Designing a minibinder against a Halobacteriales histidine kinase

The binder covers a target surface made of helices, strands and connecting loops, where aromatic and aliphatic side chains lie among charged ones. The target is a histidine kinase from Halobacteriales, possibly a single domain of it, and the binder has 63 residues. All structures here are computed, so every effect on binding is a prediction and not a measurement.

Target sequence: MTDEATVPPFASDDIGTALRRHWESLVADMETTADEFRAAGWDVLELHPGDVTVVTESNRGFDVLVPDGEFDQLRDWTDGTSFPDQQVYRSDTDVTFLLLVLESAAAERAICCPLYFDDEGEDTLRTLATEDGVLRTHIRSLAEEFVHFRHDQPAPFFTEA

Starting binder: MKYPEIAKALFRRLYEQYDDFGAIFFISFETAEKGAEKNGDEDWLYRLALYLMKKHGIKFEIV

Predicted structure:
């Protein structure tokens, strides 16, 4: 067999293909959103997570693993600059896909972070939001360096009851 | 891309072990590959695959 397989491993079944298409659509929406910010004169950091989990231990909330270069840029952008304005765009299927957009009007910069979770993850996040009063996103490198974001308004992350 | 065939084999092993919709489906190969390309990080997929195998307790057997 040659190495001409053009389909990634995760696209080889019917369910995987459908959810992959939804994820691709979210990433495309991120690219469109980023382009709109850039047309308005802003800089944008588009994150491409390799792993997104909901954790309940020390860094409670979203645990988001990104490439080293994106993490380095994220760390540079957040050193001394806050990103207090946030928007959350939802796309609901069997899995919730979110685009988190963090904005600093003062710096004219935006950070776009795709997120996802299933129903169990949503239940966990609701518990964390209730216990902590806030929700958090912890973005890290493989070297276990972190940048932390606090979401004082957790409601946009959840499906309404 | 550094070690591209090994990275592909590791992701295939991950998929075969967790061919469960909810377990590791959201490890998007394409998103990770795009991240590697945009950052010029030739071994990102390989390092990510090793990380995920360790996280999920999947042993990589050396042949």
């Amino acid at each position: 067999m040659t190495d001409e397989a053009t389909v990634p491993p995760f696209a080889s079944d019917d369910i995987g293909t459908a959810l992959r298409r939804h994820w691709e659509s979210l990433v495309a929406d991120m690219e469109t959103t980023a382009d709109e910010f850039r047309a308005a004169g802003w800089d944008v950091l588009e994150l491409h997570p390799g792993d997104v989990t909901v954790v309940t231990e020390s860094n409670r909330g979203f645990d988001v693993l990104v490439p080293d270069g994106e993490f380095d840029q994220l760390r540079d952008w957040t050193d001394g600059t806050s990103f207090p304005d946030q928007q959350v765009y939802r796309s609901d299927t069997d899995v919730t896909f979110l685009l988190l957009v963090l904005e600093s009007a003062a710096a004219e910069r935006a950070i776009c972070c795709p997120l996802y979770f299933d129903d169990e993850g949503e239940d966990t996040l609701r518990t964390l939001a209730t216990e902590d009063g806030v929700l958090r996103t912890h973005i890290r490198s493989l070297a276990e360096e972190f940048v932390h974001f606090r979401h004082d308004q957790p409601a946009p992350f959840f499906t309404e009851a | 891309m550094k070690y591209p065939e090994i990275a592909k084999a590791l992701f295939r092993r991950l998929y075969e072990q967790y061919d469960d919709f909810g377990a590791i489906f959201f490890i998007s190969f394409e998103t990770a590959e795009k991240g590697a390309e945009k950052n010029g990080d030739e071994d990102w997929l390989y390092r990510l695959a090793l990380y995920l195998m360790k996280k999920h307790g999947i042993k990589f057997e050396i042949v």

Each trial edits the binder and is compared with the parent sequence, the best design so far.

Problem: Binder N39, in helix 2, hydrogen-bonds to target E70. What does N39->D do?

Solution: The edit is expected to hurt. D39 only grazes target P67, G69 and E70, the binder shifts, and its K34 and K38 lose contact with target H48. Replacing a hydrogen-bond donor with a negative charge probably repels E70. N39 stays.

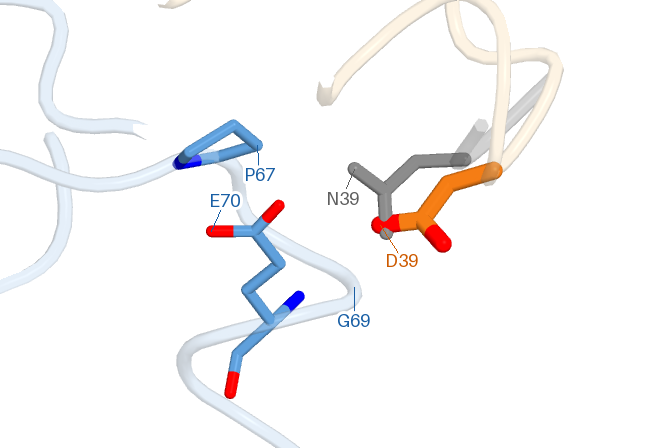
N39->D near target P67, G69 and E70, with the old side chain gray, the new one orange and target residues blue. The close-ups each come from a single predicted structure, whose polar contacts are dashed; the text counts only contacts that most of the models share.

Problem: Binder T31, in helix 2, hydrogen-bonds to target W23 and rests against W23 and H48. How does T31->S fare?

Solution: It is predicted to boost binding and joins the parent sequence. S31 still touches W23 but now hydrogen-bonds to the backbone of target P49, while binder I24 and F26 gain contacts with target F117 and A11. Dropping the methyl group may let the hydroxyl settle into a better position.

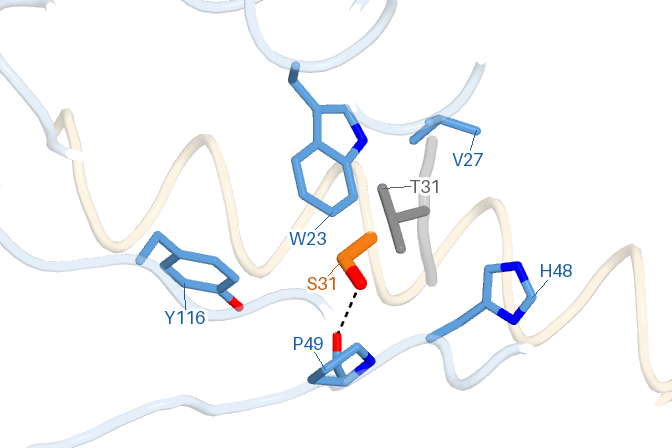
T31->S among target W23, V27, H48, P49 and Y116.

Problem: Binder G22, in the loop before helix 2, has no lasting contact with the target. Does G22->R matter?

Solution: Predicted binding is about the same. Arginine finds no steady partner either, so its charge apparently adds little. G22 remains.

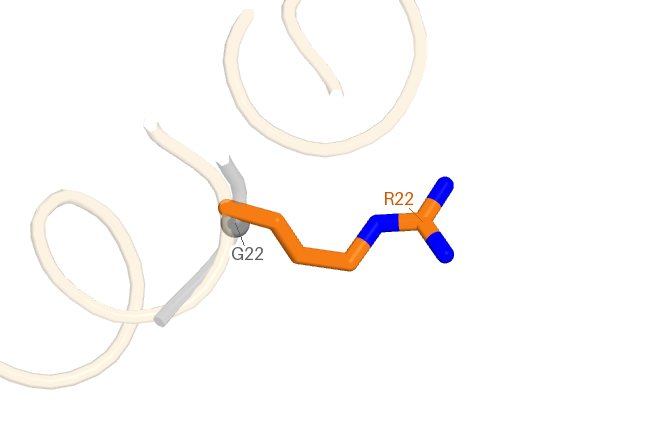
G22->R, with no target residue close enough to draw.

Problem: Binder S31 touches target W23 and hydrogen-bonds to the P49 backbone. What follows from S31->A?

Solution: This edit is predicted to diminish binding. Alanine keeps the W23 contact but cannot make the hydrogen bond, and binder I24 loses target F117. Since serine outperforms both threonine and alanine, the site seems to want a hydroxyl with little bulk around it. S31 is retained.

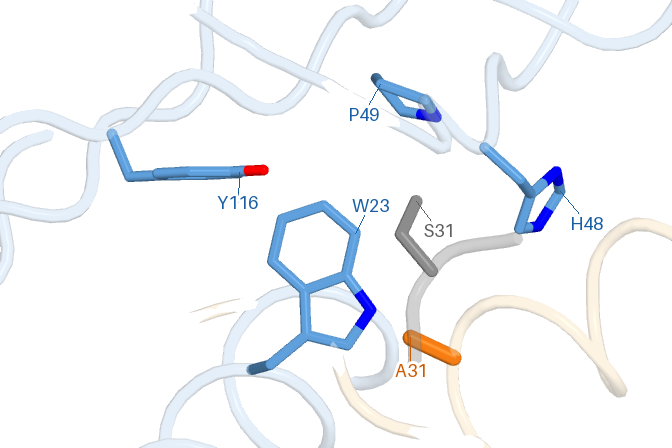
S31->A beside target W23, H48, P49 and Y116.

Problem: Binder A23, at the start of helix 2, only brushes target L19 and V95. What is the effect of A23->D?

Solution: Little change in binding is expected. D23 lies against L19, but binder Y15 and F26 lose contacts with target F10 and A11, so gain and loss may cancel. The parent sequence keeps A23.

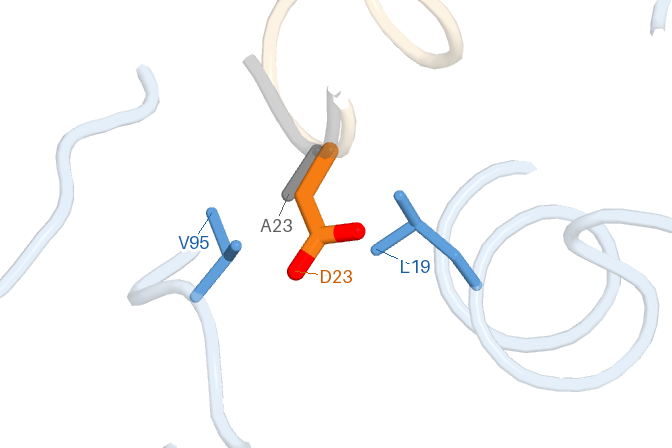
A23->D next to target L19 and V95.

Problem: In binder helix 2, F25 grazes target F10, E30 forms a salt bridge with target R20 and touches W23, and K34 pairs with target E31 and touches H48. In helix 3, L48 rests on target G50. How do F25->L, E30->N, K34->R and L48->F perform together?

Solution: They are expected to hurt badly, and none is kept. L25 has no steady contact, and N30 hardly reaches R20 or W23. R34 preserves the lysine's contacts and adds target V27, while F48 adds target L65 as binder W44 loses it. Weaker contact at position 30 or crowding near L65 could be responsible, but no single edit can be blamed.

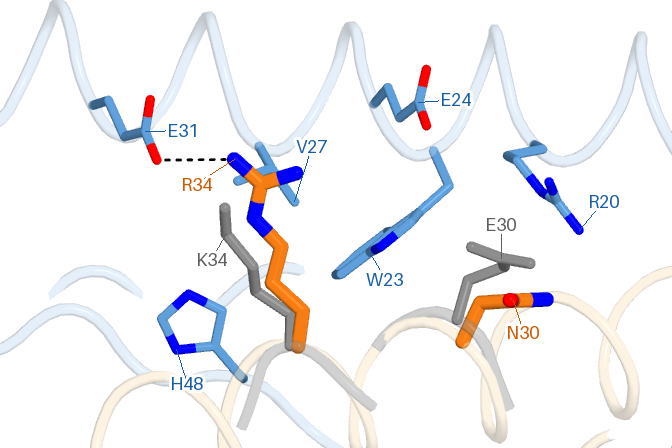
K34->R and E30->N with target R20, W23, E24, V27, E31 and H48.

Problem: Binder A32, in helix 2, lightly touches target P49 and G50. What happens with A32->V?

Solution: The edit is predicted to diminish binding sharply. Valine still makes only glancing contact, now with H48 too, while binder I24 loses target F117 and binder F26 loses target A11 and L19. A branched side chain, also less suited to a helix, may nudge helix 2 out of place. A32 stays.

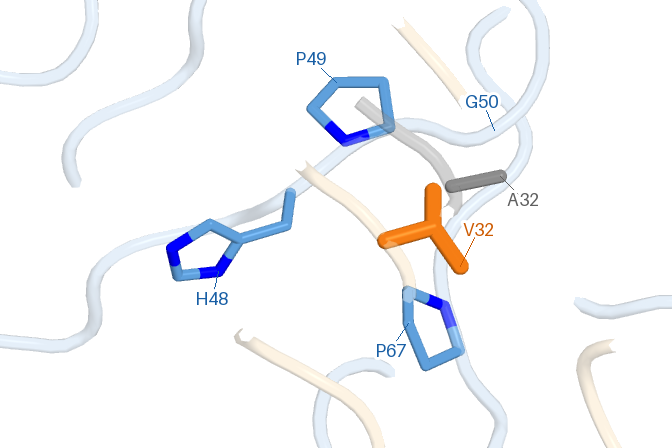
A32->V facing target H48, P49, G50 and P67.

Problem: Binder K8, in helix 1, has no steady target contact. Binder F26 lies against target F10, A11, L19 and R20, binder E30 pairs with R20 and touches W23, and binder L52, in helix 3, meets target D51. What comes of K8->R, F26->S, E30->M and L52->F?

Solution: The set is expected to help, and all four edits enter the parent sequence. R8 has no steady partner, S26 just skims L19, M30 lies along R20 and W23, and F52 keeps the D51 contact. Binder I27 also gains target V95. Methionine's nonpolar chain may suit W23 and the stem of R20, and a smaller residue 26 may ease the fit, but the credit cannot be divided.

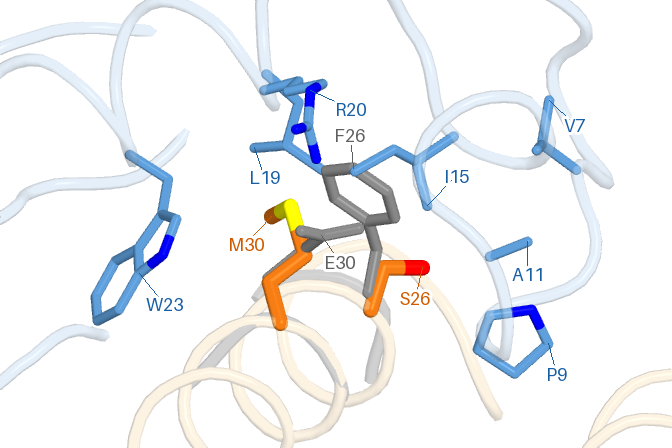
F26->S and E30->M with target V7, P9, A11, I15, L19, R20 and W23.

Problem: Binder R47, in helix 3, forms a salt bridge with target D68 and touches L142. How does R47->H compare?

Solution: The prediction hardly moves. Histidine loses the salt bridge and only grazes L142, which suggests that this charge pair contributes little. R47 is left in place.

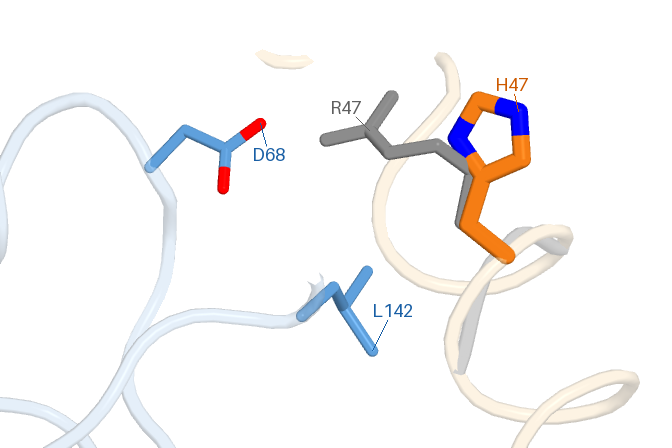
R47->H near target D68 and L142.

Problem: Binder K38, in helix 2, pairs with target E31 and leans on H48. What does K38->R change?

Solution: No real effect on binding is predicted. Arginine makes the same contacts, so either long, positive side chain seems to serve. K38 stays.

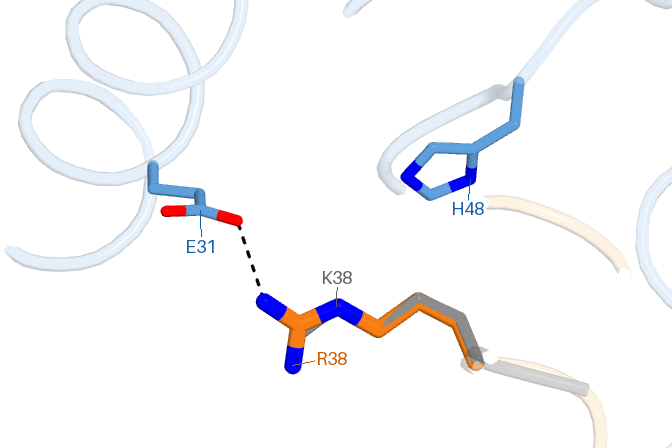
K38->R beside target E31 and H48.

Problem: Binder Y51, in helix 3, hydrogen-bonds to target D51 and R140 and sits against D51, L65 and L142. What is the result of Y51->M?

Solution: Methionine is expected to hurt, and Y51 is retained. Of those contacts, only the one with L142 survives. Tyrosine probably fits because its ring covers the leucines while its hydroxyl reaches the charged residues, a combination methionine cannot offer.

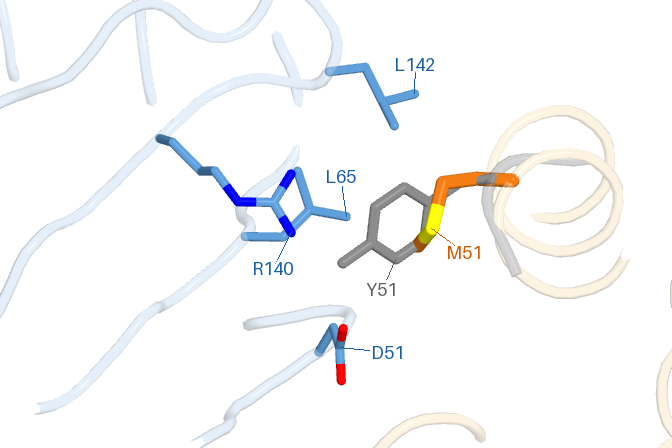
Y51->M among target D51, L65, R140 and L142.

Problem: Binder S28, in helix 2, hydrogen-bonds to target Y116. Binder S31 bonds to the target P49 backbone and touches W23, binder N39 bonds to target E70, and binder F52 touches target D51. Where do S28->Q, S31->L, N39->Q and F52->W lead?

Solution: A large drop in binding is predicted, and the set is discarded. Q28 hydrogen-bonds to D51 and merely touches Y116. L31 meets target P49, P114 and Y116 without serine's hydrogen bond, Q39 touches G69 and E70 without bonding, and W52 adds a bond to the G50 backbone. Every replacement is bulkier, so crowding and the loss of the original bonds are plausible causes, though the edits are not tested separately.

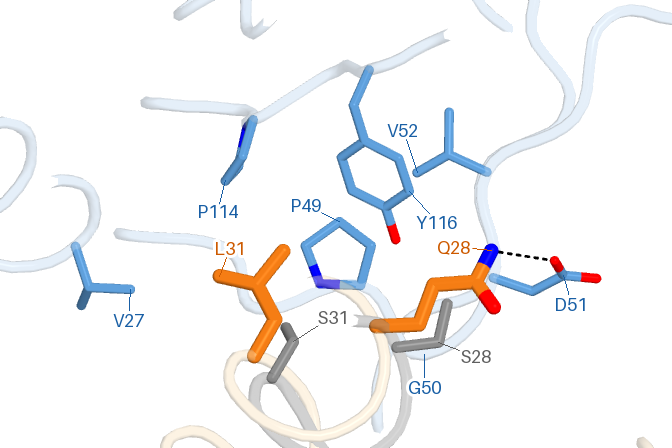
S31->L and S28->Q with target V27, P49, G50, D51, V52, P114 and Y116.

Problem: Binder M30 lies along target R20 and W23. How does M30->W do?

Solution: Binding is expected to stay about level. Tryptophan keeps those contacts and adds target L19, while binder K38 loses its salt bridge to target E31. The site appears to tolerate a large ring without rewarding it. M30 remains.

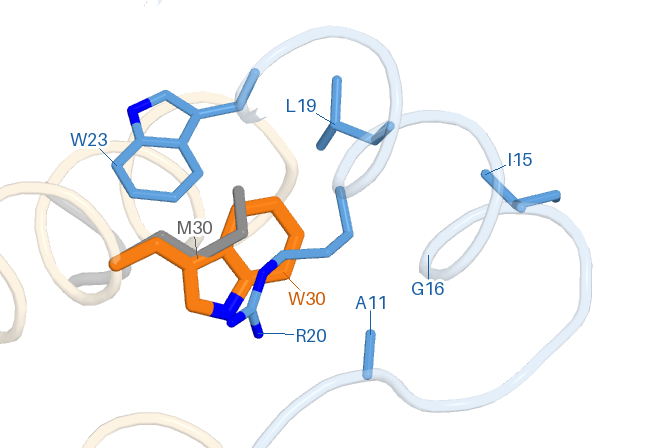
M30->W with target A11, I15, G16, L19, R20 and W23.

Problem: In the present parent sequence, binder A23 rests against target L19. What does A23->D do in this setting?

Solution: It is predicted to boost binding and is carried forward. D23 touches both L19 and V95, and binder R8 and F11 gain contacts with the target loop at P9 and F10. These contacts do not explain why an acid suits such nonpolar neighbours, although aspartate often stabilizes the start of a helix. The same edit was neutral earlier, so its value seems to depend on the intervening edits, perhaps nearby F26->S.

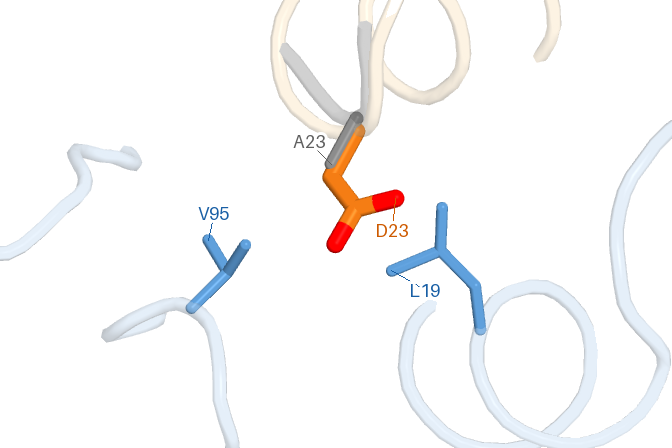
A23->D alongside target L19 and V95.

Problem: Binder K59, in the stretch after helix 3, makes no sustained target contact. What follows from K59->D?

Solution: The charge reversal leaves predicted binding essentially unchanged, probably because aspartate has no target partner either. K59 stays.

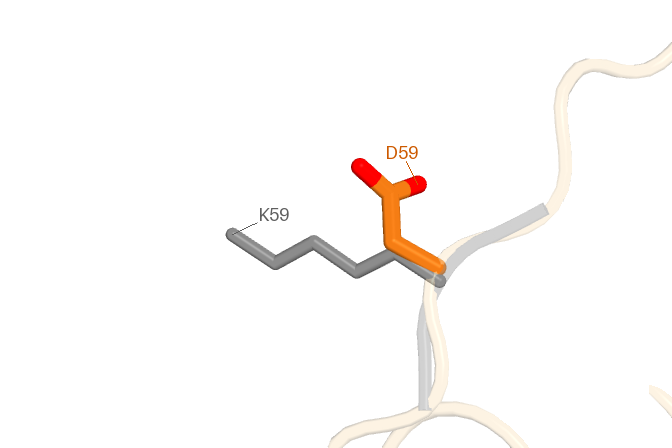
K59->D, with no target residue near enough to show.

Problem: Binder E33, in helix 2, only brushes target S12. What is the effect of E33->M?

Solution: The edit is expected to hurt and is not kept. M33 grazes target P8, and binder F29 gains contact there, but binder R8 and R12 lose their hydrogen bonds to the backbone of target F10 and P8. Methionine may disturb how this target loop lies against helix 1.

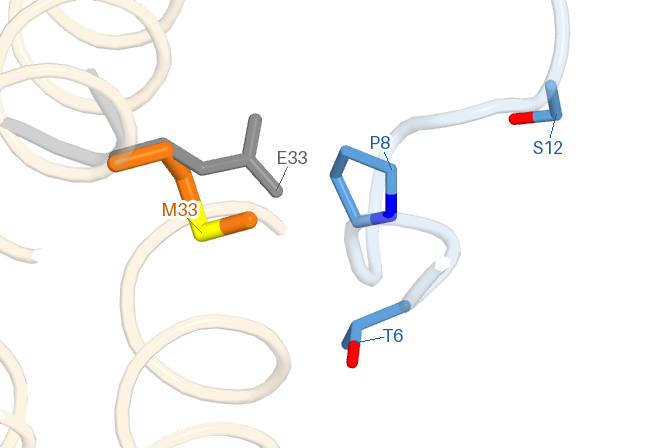
E33->M near target T6, P8 and S12.

Problem: Binder G22 still lacks a steady target contact. How does G22->R fare in the current parent sequence?

Solution: Again the predicted effect is negligible. Arginine remains without a partner, suggesting that this position lies outside the interface. G22 is kept.

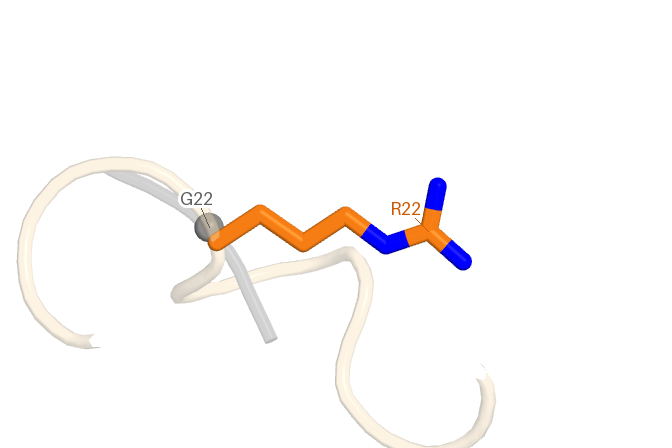
G22->R, with no target residue within drawing range.

The best design carries K8->R, A23->D, F26->S, E30->M, T31->S and L52->F. It is predicted to bind far better than the starting binder, and its interface is modelled with confidence.

Final binder: MKYPEIARALFRRLYEQYDDFGDIFSISFMSAEKGAEKNGDEDWLYRLALYFMKKHGIKFEIV

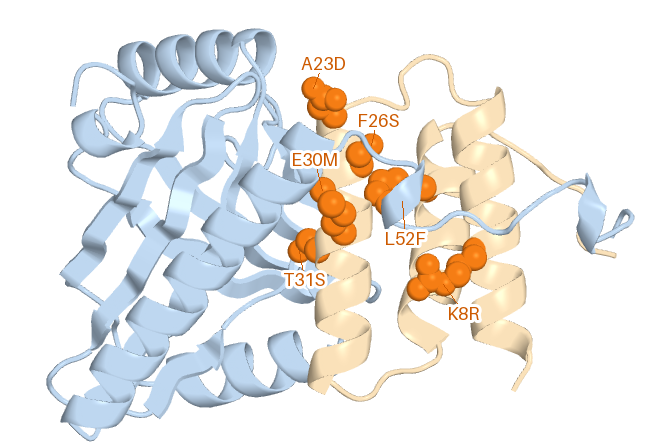
The final complex, with the target pale blue, the binder pale orange and side chains that differ from the start as orange spheres.

The predictions favor a binder whose helix 2 lays nonpolar side chains, at I24, I27 and M30, across target L19, W23, V95 and Y116, with small residues close by. Binder position 31 prefers serine, whose hydroxyl reaches the target P49 backbone, and position 32 prefers alanine to valine. Position 39 does better with a neutral amide than an acid beside target E70, and aspartate at 23 is favored only in the later sequence.

In helix 3, the predictions favor tyrosine at binder position 51, spanning target D51, L65, R140 and L142, with binder W44 also covering the leucines. Binder R8, F11, R12 and Y15 hold the target loop around F10, and keeping E33 appears to preserve that arrangement. Binder positions 22, 38, 47 and 59 tolerate the substitutions tried. The changes to avoid are added bulk around binder positions 31 and 32, a negative charge facing target E70, methionine at 33, and loss of the serine hydroxyl at 31 or the tyrosine at 51.